Designing a nanobody against ribosomal protein bS18

The target is small ribosomal subunit protein bS18: MAMKKFVKKRKKVNFFAKNKINYIDYKDVELLKKFISGNGQILPRRITGTSPKHQRQLAVAIKRARQMALLPYVID

The starting nanobody, numbered sequentially along its chain, is: QVQLQESGGGLVQAGGSLRLSCAASRSIPNLLLYNWYRQPPGMQRELVATIRSSGRTNYADSVKGRFTISRDRARNTVYLQMNSLKPEDTGVYYCNAVVSNGSPTSDDEYWGQGTQVTVSS

Computed backbone of the complex, before any changes:
Amino acid sequence: MAMKKFVKKRKKVNFFAKNKINYIDYKDVELLKKFISGNGQILPRRITGTSPKHQRQLAVAIKRARQMALLPYVID
Amino acid sequence: QVQLQESGGGLVQAGGSLRLSCAASRSIPNLLLYNWYRQPPGMQRELVATIRSSGRTNYADSVKGRFTISRDRARNTVYLQMNSLKPEDTGVYYCNAVVSNGSPTSDDEYWGQGTQVTVSS
Repeated sequence: MAMKKFVKKRKKVNFFAKNKINYIDYKDVELLKKFISGNGQILPRRITGTSPKHQRQLAVAIKRARQMALLPYVID
Repeated sequence: QVQLQESGGGLVQAGGSLRLSCAASRSIPNLLLYNWYRQPPGMQRELVATIRSSGRTNYADSVKGRFTISRDRARNTVYLQMNSLKPEDTGVYYCNAVVSNGSPTSDDEYWGQGTQVTVSS
């Protein structure tokens, strides 16, 4: 007998849209870290809900933050 | 277990100034940003100003040039300086802190109880 269960709707929230962030600054280090996996790869849109526009900005900001030594390349 | 407490609201004449404060009960690790929102009488809550942990700010068009958000890290306090106040600025002002919880898909949010700002003509 199949039991019917309430399935809570999965929330897929674009963090940038939710907080009305229209520009992703490479200096926003804590924000950028949120979107980098443990192995240093930028998390894909399908996981984070990030829009294509914000994803492009995020990638640029992370690359620049690394070039400016604001995100660690060094083992802590 | 962060508590936010707003203060500095009150009654002021049009053209006047007020400074709102939002004190956090402790320093907030993993803070992403603070927001100030307001809710005018009978209307939906609206974003007024944002300050990111980097210091970058953003403002609603209706308050640009008149309002300034700032932060005192040592006092765990964020401020909203409101100059050239208009009757349209009347409402309950809320402080909001957005904090990373380690998930890329969610955040923790903290809200104050609000402080009333009334601008009379």

All structures and outcomes here are computational, so a prediction rather than an assay decides each verdict.

The predicted binding verdict for S100N+D107E, both in CDR3, is an improvement. Ser100 has no steady contact, whereas Asn100 hydrogen-bonds to target Glu30 and rests against target Lys34. Asp107 only grazes the target, but the longer Glu107 packs against its Phe15 and forms a salt bridge with Lys34. Extra reach plausibly helps at either position, and both mutations are kept.

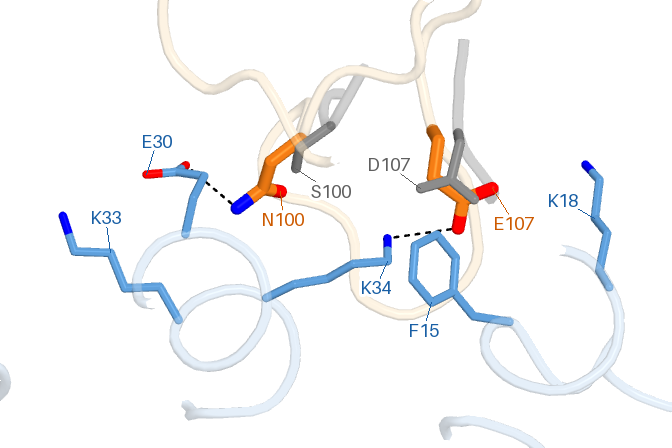
S100N+D107E near target Phe15, Glu30 and Lys34, with old side chains gray, new ones orange and target residues blue. Each close-up shows one of several predicted models, with close polar atoms joined by dashes; the text follows the consensus of the predictions, so the two can differ.

In this binder, T50S+S106G does not appreciably alter predicted binding. Ser50 in CDR2 loses the hydrogen bond from Thr50 to the backbone of target Asn19. Gly106 in CDR3 still bonds to target Lys34, since that contact uses the binder's backbone. The best design so far stays unchanged.

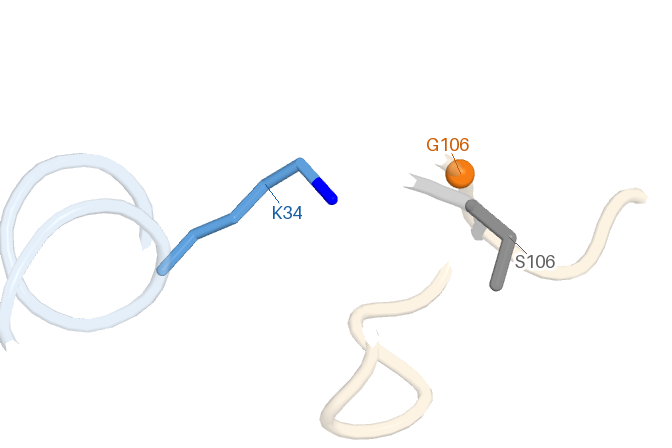
S106G beside target Lys34.

With I28L+S53E+V98A+S106N, the nanobody is expected to bind better. In CDR2, Glu53 replaces the hydrogen bond from Ser53 to target Asp28 with one from its backbone, while Asn106 retains the backbone bond to target Lys34. Neither Leu28 nor Ala98 steadily touches the target. These contacts do not explain the gain, and all four mutations go forward together.

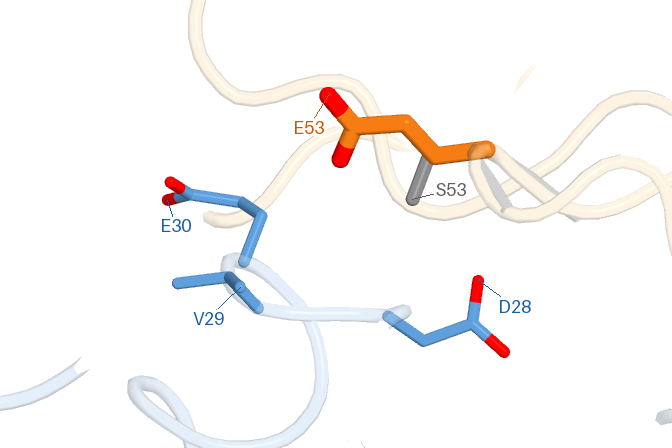
S53E near target Asp28, Val29 and Glu30.

For E53N+R56Y, predicted binding worsens against the best design so far. Asn53 loses the backbone bond to target Asp28. Tyr56, also in CDR2, still lies against target Tyr23 but lacks the positive charge that pairs Arg56 with target Asp25. Either loss could matter, and the pair is dropped.

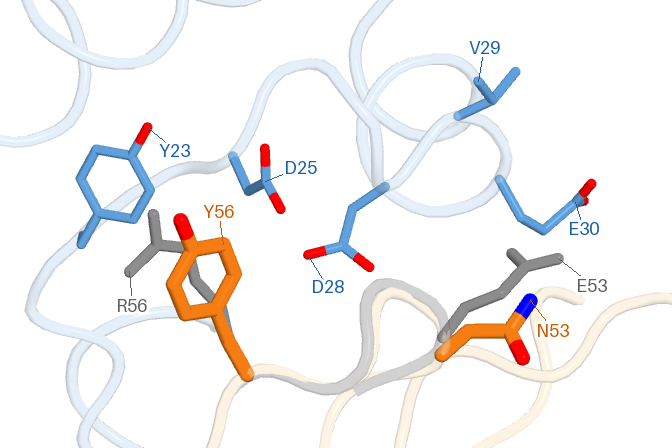
E53N+R56Y near target Tyr23, Asp25 and Asp28.

N30G+T105H reduces modelled binding and is not kept. His105 in CDR3 gains packing and a hydrogen bond with target Ile47, which Thr105 only brushes. However, Gly30 in CDR1 has no side chain to rest on target Glu30, and binder Leu32 loses its packing with target Lys34. The CDR1 losses may outweigh the new contacts.

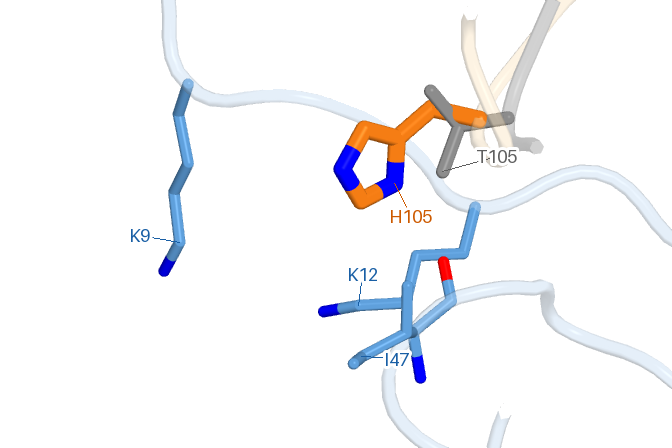
T105H near target Lys9, Lys12 and Ile47.

R56W+T105Y is expected to make the nanobody bind worse, so it is set aside. Trp56 preserves packing with target Tyr23 and Asp25, but offers Asp25 a neutral hydrogen bond in place of a salt bridge. Tyr105 adds packing with target Ile47, which apparently cannot make up for the missing charge.

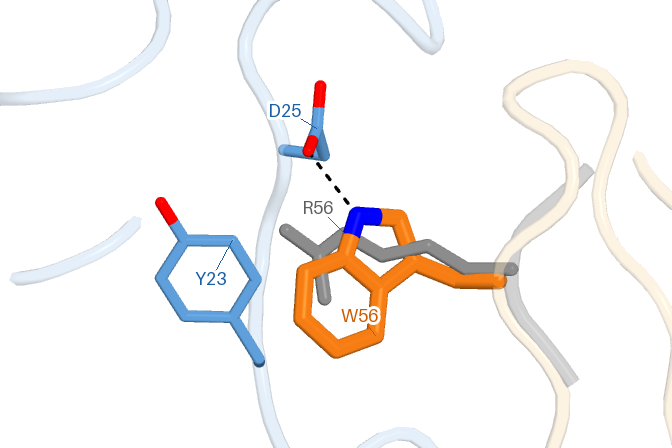
R56W beside target Tyr23 and Asp25.

The computed verdict on N30D+N35V, both in CDR1, is improved binding. Asp30 still packs against target Glu30, now bringing two negative charges close, and Val35 gives up the hydrogen bond from Asn35 to target Asn19. Elsewhere, binder Asn58 gains a hydrogen bond to target Asn22, while binder Glu109 loses its salt bridge to target Lys18. The contacts offer no clear explanation, but this becomes the best design so far.

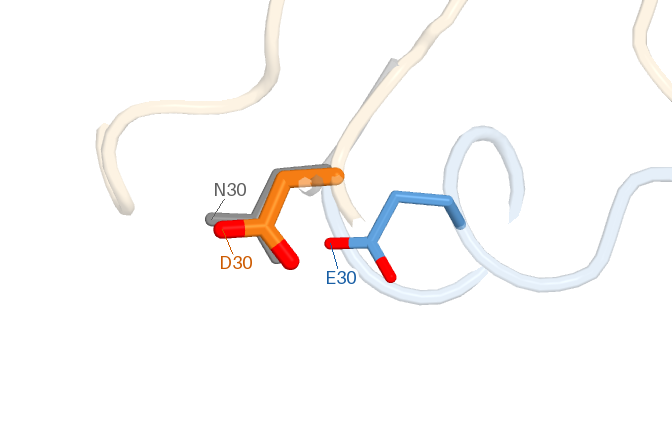
N30D beside target Glu30.

L32Y+V35I sharply reduces predicted binding and is discarded. Tyr32 in CDR1 touches the same target residues as Leu32, namely Phe15, Glu30, Leu31 and Lys34, and Ile35 grazes target Asn19 as Val35 does. Yet binder Leu33 loses its packing with Phe15, and binder Glu107 its salt bridge to Lys34. The larger ring may disturb neighboring contacts.

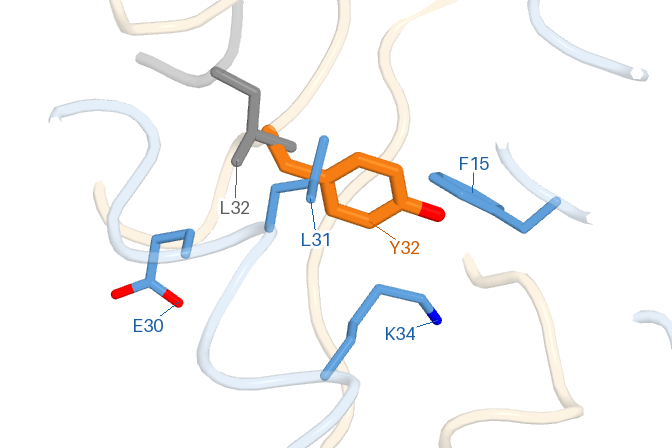
L32Y among target Phe15, Glu30, Leu31 and Lys34.

With L32Y+S54N, the nanobody is predicted to bind far worse, and neither mutation is retained. No reliable pose emerges, so only the earlier contacts can guide us. Ser54 in CDR2 fits against target Asp25 and Lys27 and hydrogen-bonds to target Asp28, where asparagine might be too large. Still, Tyr32 is common to this design and the previous one, making it the stronger suspect.

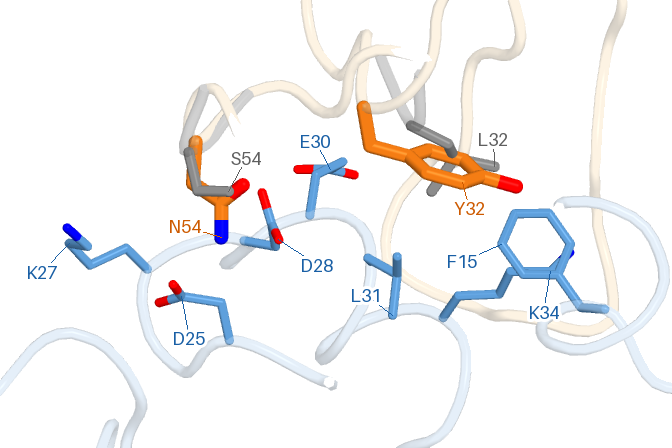
L32Y+S54N laid onto the earlier design's pose, near target Phe15, Asp25, Asp28 and Leu31.

For L33F+T105N, modelled binding is much worse, and the pair is dropped. Leu33 in CDR1 packs against target Phe15 and Asn19, but Phe33 keeps only Asn19, while Asn105 remains at the fringe. The binder shifts, and its Leu47, Arg52 and Asn58 lose contacts with target Asn19, Ile21 and Lys20, respectively. A ring that fits poorly at position 33 could cause this movement.

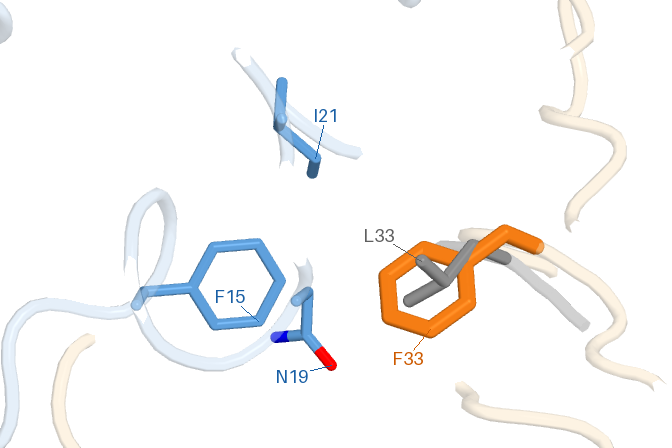
L33F near target Phe15, Asn19 and Ile21.

P29A+L32W+R56G+T105L greatly reduces computed binding and is not kept. Its placement is too uncertain to read new contacts. Pro29 and Thr105 only skim the target, so likelier causes are the bulky tryptophan replacing Leu32 and the removal of the Arg56 side chain that pairs with target Asp25.

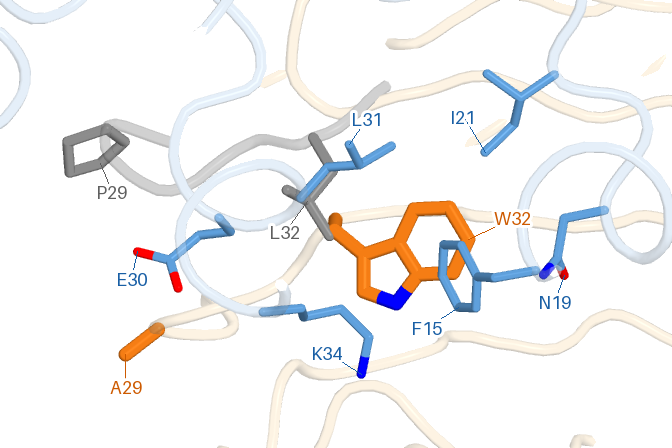
P29A+L32W near target Phe15, Glu30, Leu31 and Lys34.

R56S+N100D is expected to make the nanobody bind far worse, leaving the best design so far in place. There is no dependable pose. Serine cannot reproduce the salt bridge to target Asp25, and aspartate puts a negative charge where Asn100 hydrogen-bonds to target Glu30. Both changes plausibly suit these acidic partners poorly.

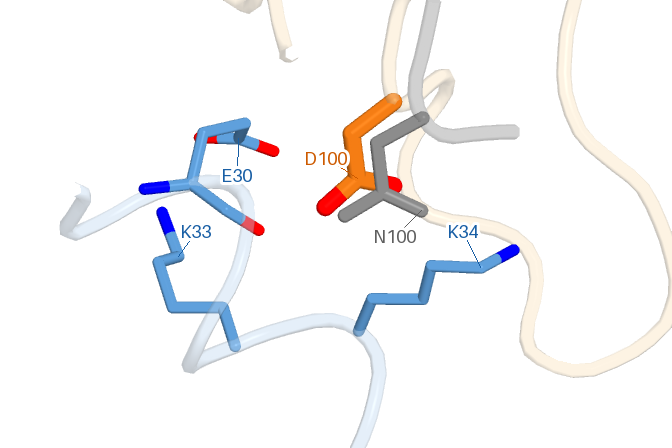
N100D laid onto the earlier design's pose, near target Glu30, Lys33 and Lys34.

The predicted verdict on L32F+N100L+S103Q+E107A is much weaker binding, so none is carried forward. The complex cannot be modelled with confidence. Leucine cannot supply the side-chain hydrogen bond of Asn100, alanine cannot replace the salt bridges that Glu107 now makes with target Lys18 and Lys34, and another ring displaces Leu32. Ser103 bonds to Lys34 through its backbone, so its replacement seems less suspect.

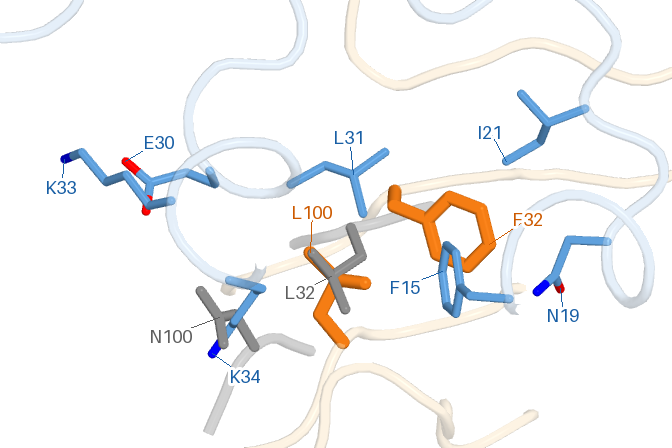
L32F+N100L near target Phe15, Glu30, Leu31 and Lys34.

R56Y+E107M strongly reduces predicted binding and is set aside. Tyr56 still touches target Tyr23, and Met107 packs against target Phe15 and Lys18, but both are neutral. The salt bridges to target Asp25, Lys18 and Lys34 all disappear, suggesting that packing is a poor substitute for charge pairing here.

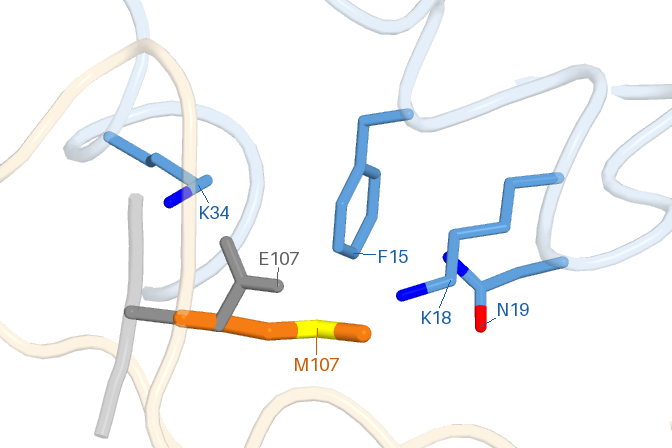
E107M near target Phe15, Lys18 and Lys34.

With D30I+L32V, the nanobody is expected to bind far worse, and both mutations are discarded. No trustworthy pose is available to show why. Ile30 removes the like charge beside target Glu30, but the shorter Val32 may fail to fill the space that Leu32 occupies. Together with the aromatic substitutions, this suggests that position 32 needs a particular shape as well as hydrophobicity.

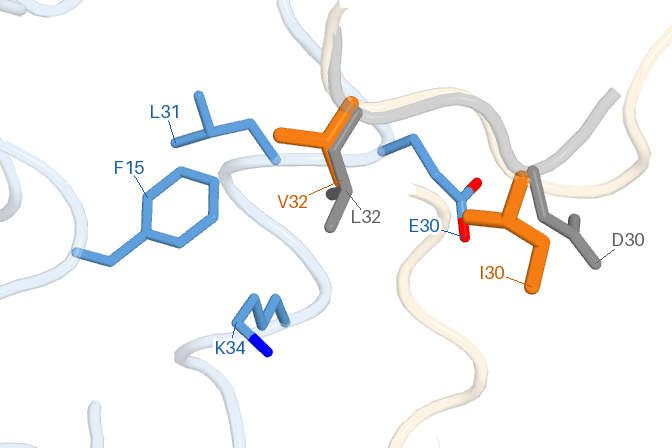
D30I+L32V laid onto the earlier design's pose, near target Phe15, Glu30, Leu31 and Lys34.

For R56G+S103Y, computed binding worsens, and the pair is not kept. Tyr103 preserves the backbone bond to target Lys34, but Gly56 loses all steady contact with target Tyr23 and Asp25. Nearby, binder Arg52 loses its hydrogen bond to the Tyr23 backbone. A loosened CDR2 is the more likely cause.

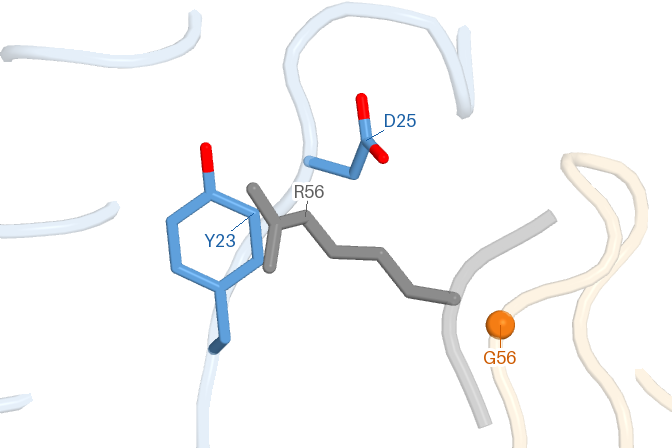
R56G beside target Tyr23 and Asp25.

The best design overall carries I28L+N30D+N35V+S53E+V98A+S100N+S106N+D107E. It has a confidently modelled interface and is predicted to bind far better than the starting nanobody.

Its sequence is: QVQLQESGGGLVQAGGSLRLSCAASRSLPDLLLYVWYRQPPGMQRELVATIRESGRTNYADSVKGRFTISRDRARNTVYLQMNSLKPEDTGVYYCNAAVNNGSPTNEDEYWGQGTQVTVSS

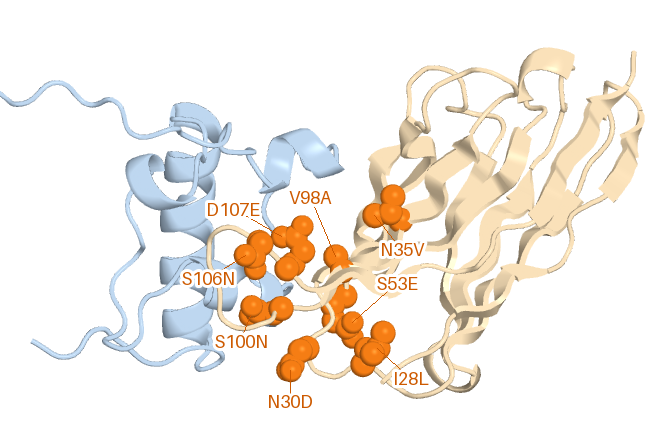
The final complex, with the target pale blue, the binder pale orange and side chains that differ from the start shown as orange spheres.

The predictions favor a binder with leucines at CDR1 positions 32 and 33, covering the target's Phe15 and its neighbors Asn19, Leu31 and Lys34. In CDR2, they favor positive charge and hydrogen bonding toward an acidic stretch of the target: binder Arg52 and Ser54 meet Asp28, while binder Arg56 pairs with Asp25 and rests on Tyr23. In CDR3, they favor a neutral hydrogen-bond donor, Asn100, facing target Glu30, and a long acidic side chain, Glu107, reaching target Lys18 and Lys34. Binder positions 103 and 106 hold Lys34 through their backbones and appear less dependent on side-chain identity.

The predictions argue against aromatic rings at binder positions 32 and 33, valine at 32, and neutral replacements for Arg56 or Glu107. Designs with extra packing from position 105 onto target Ile47 show no net gain. Because every design changes several residues at once, these preferences are inferences, best supported at positions 32 and 56, where every design carrying a substitution is predicted to bind worse.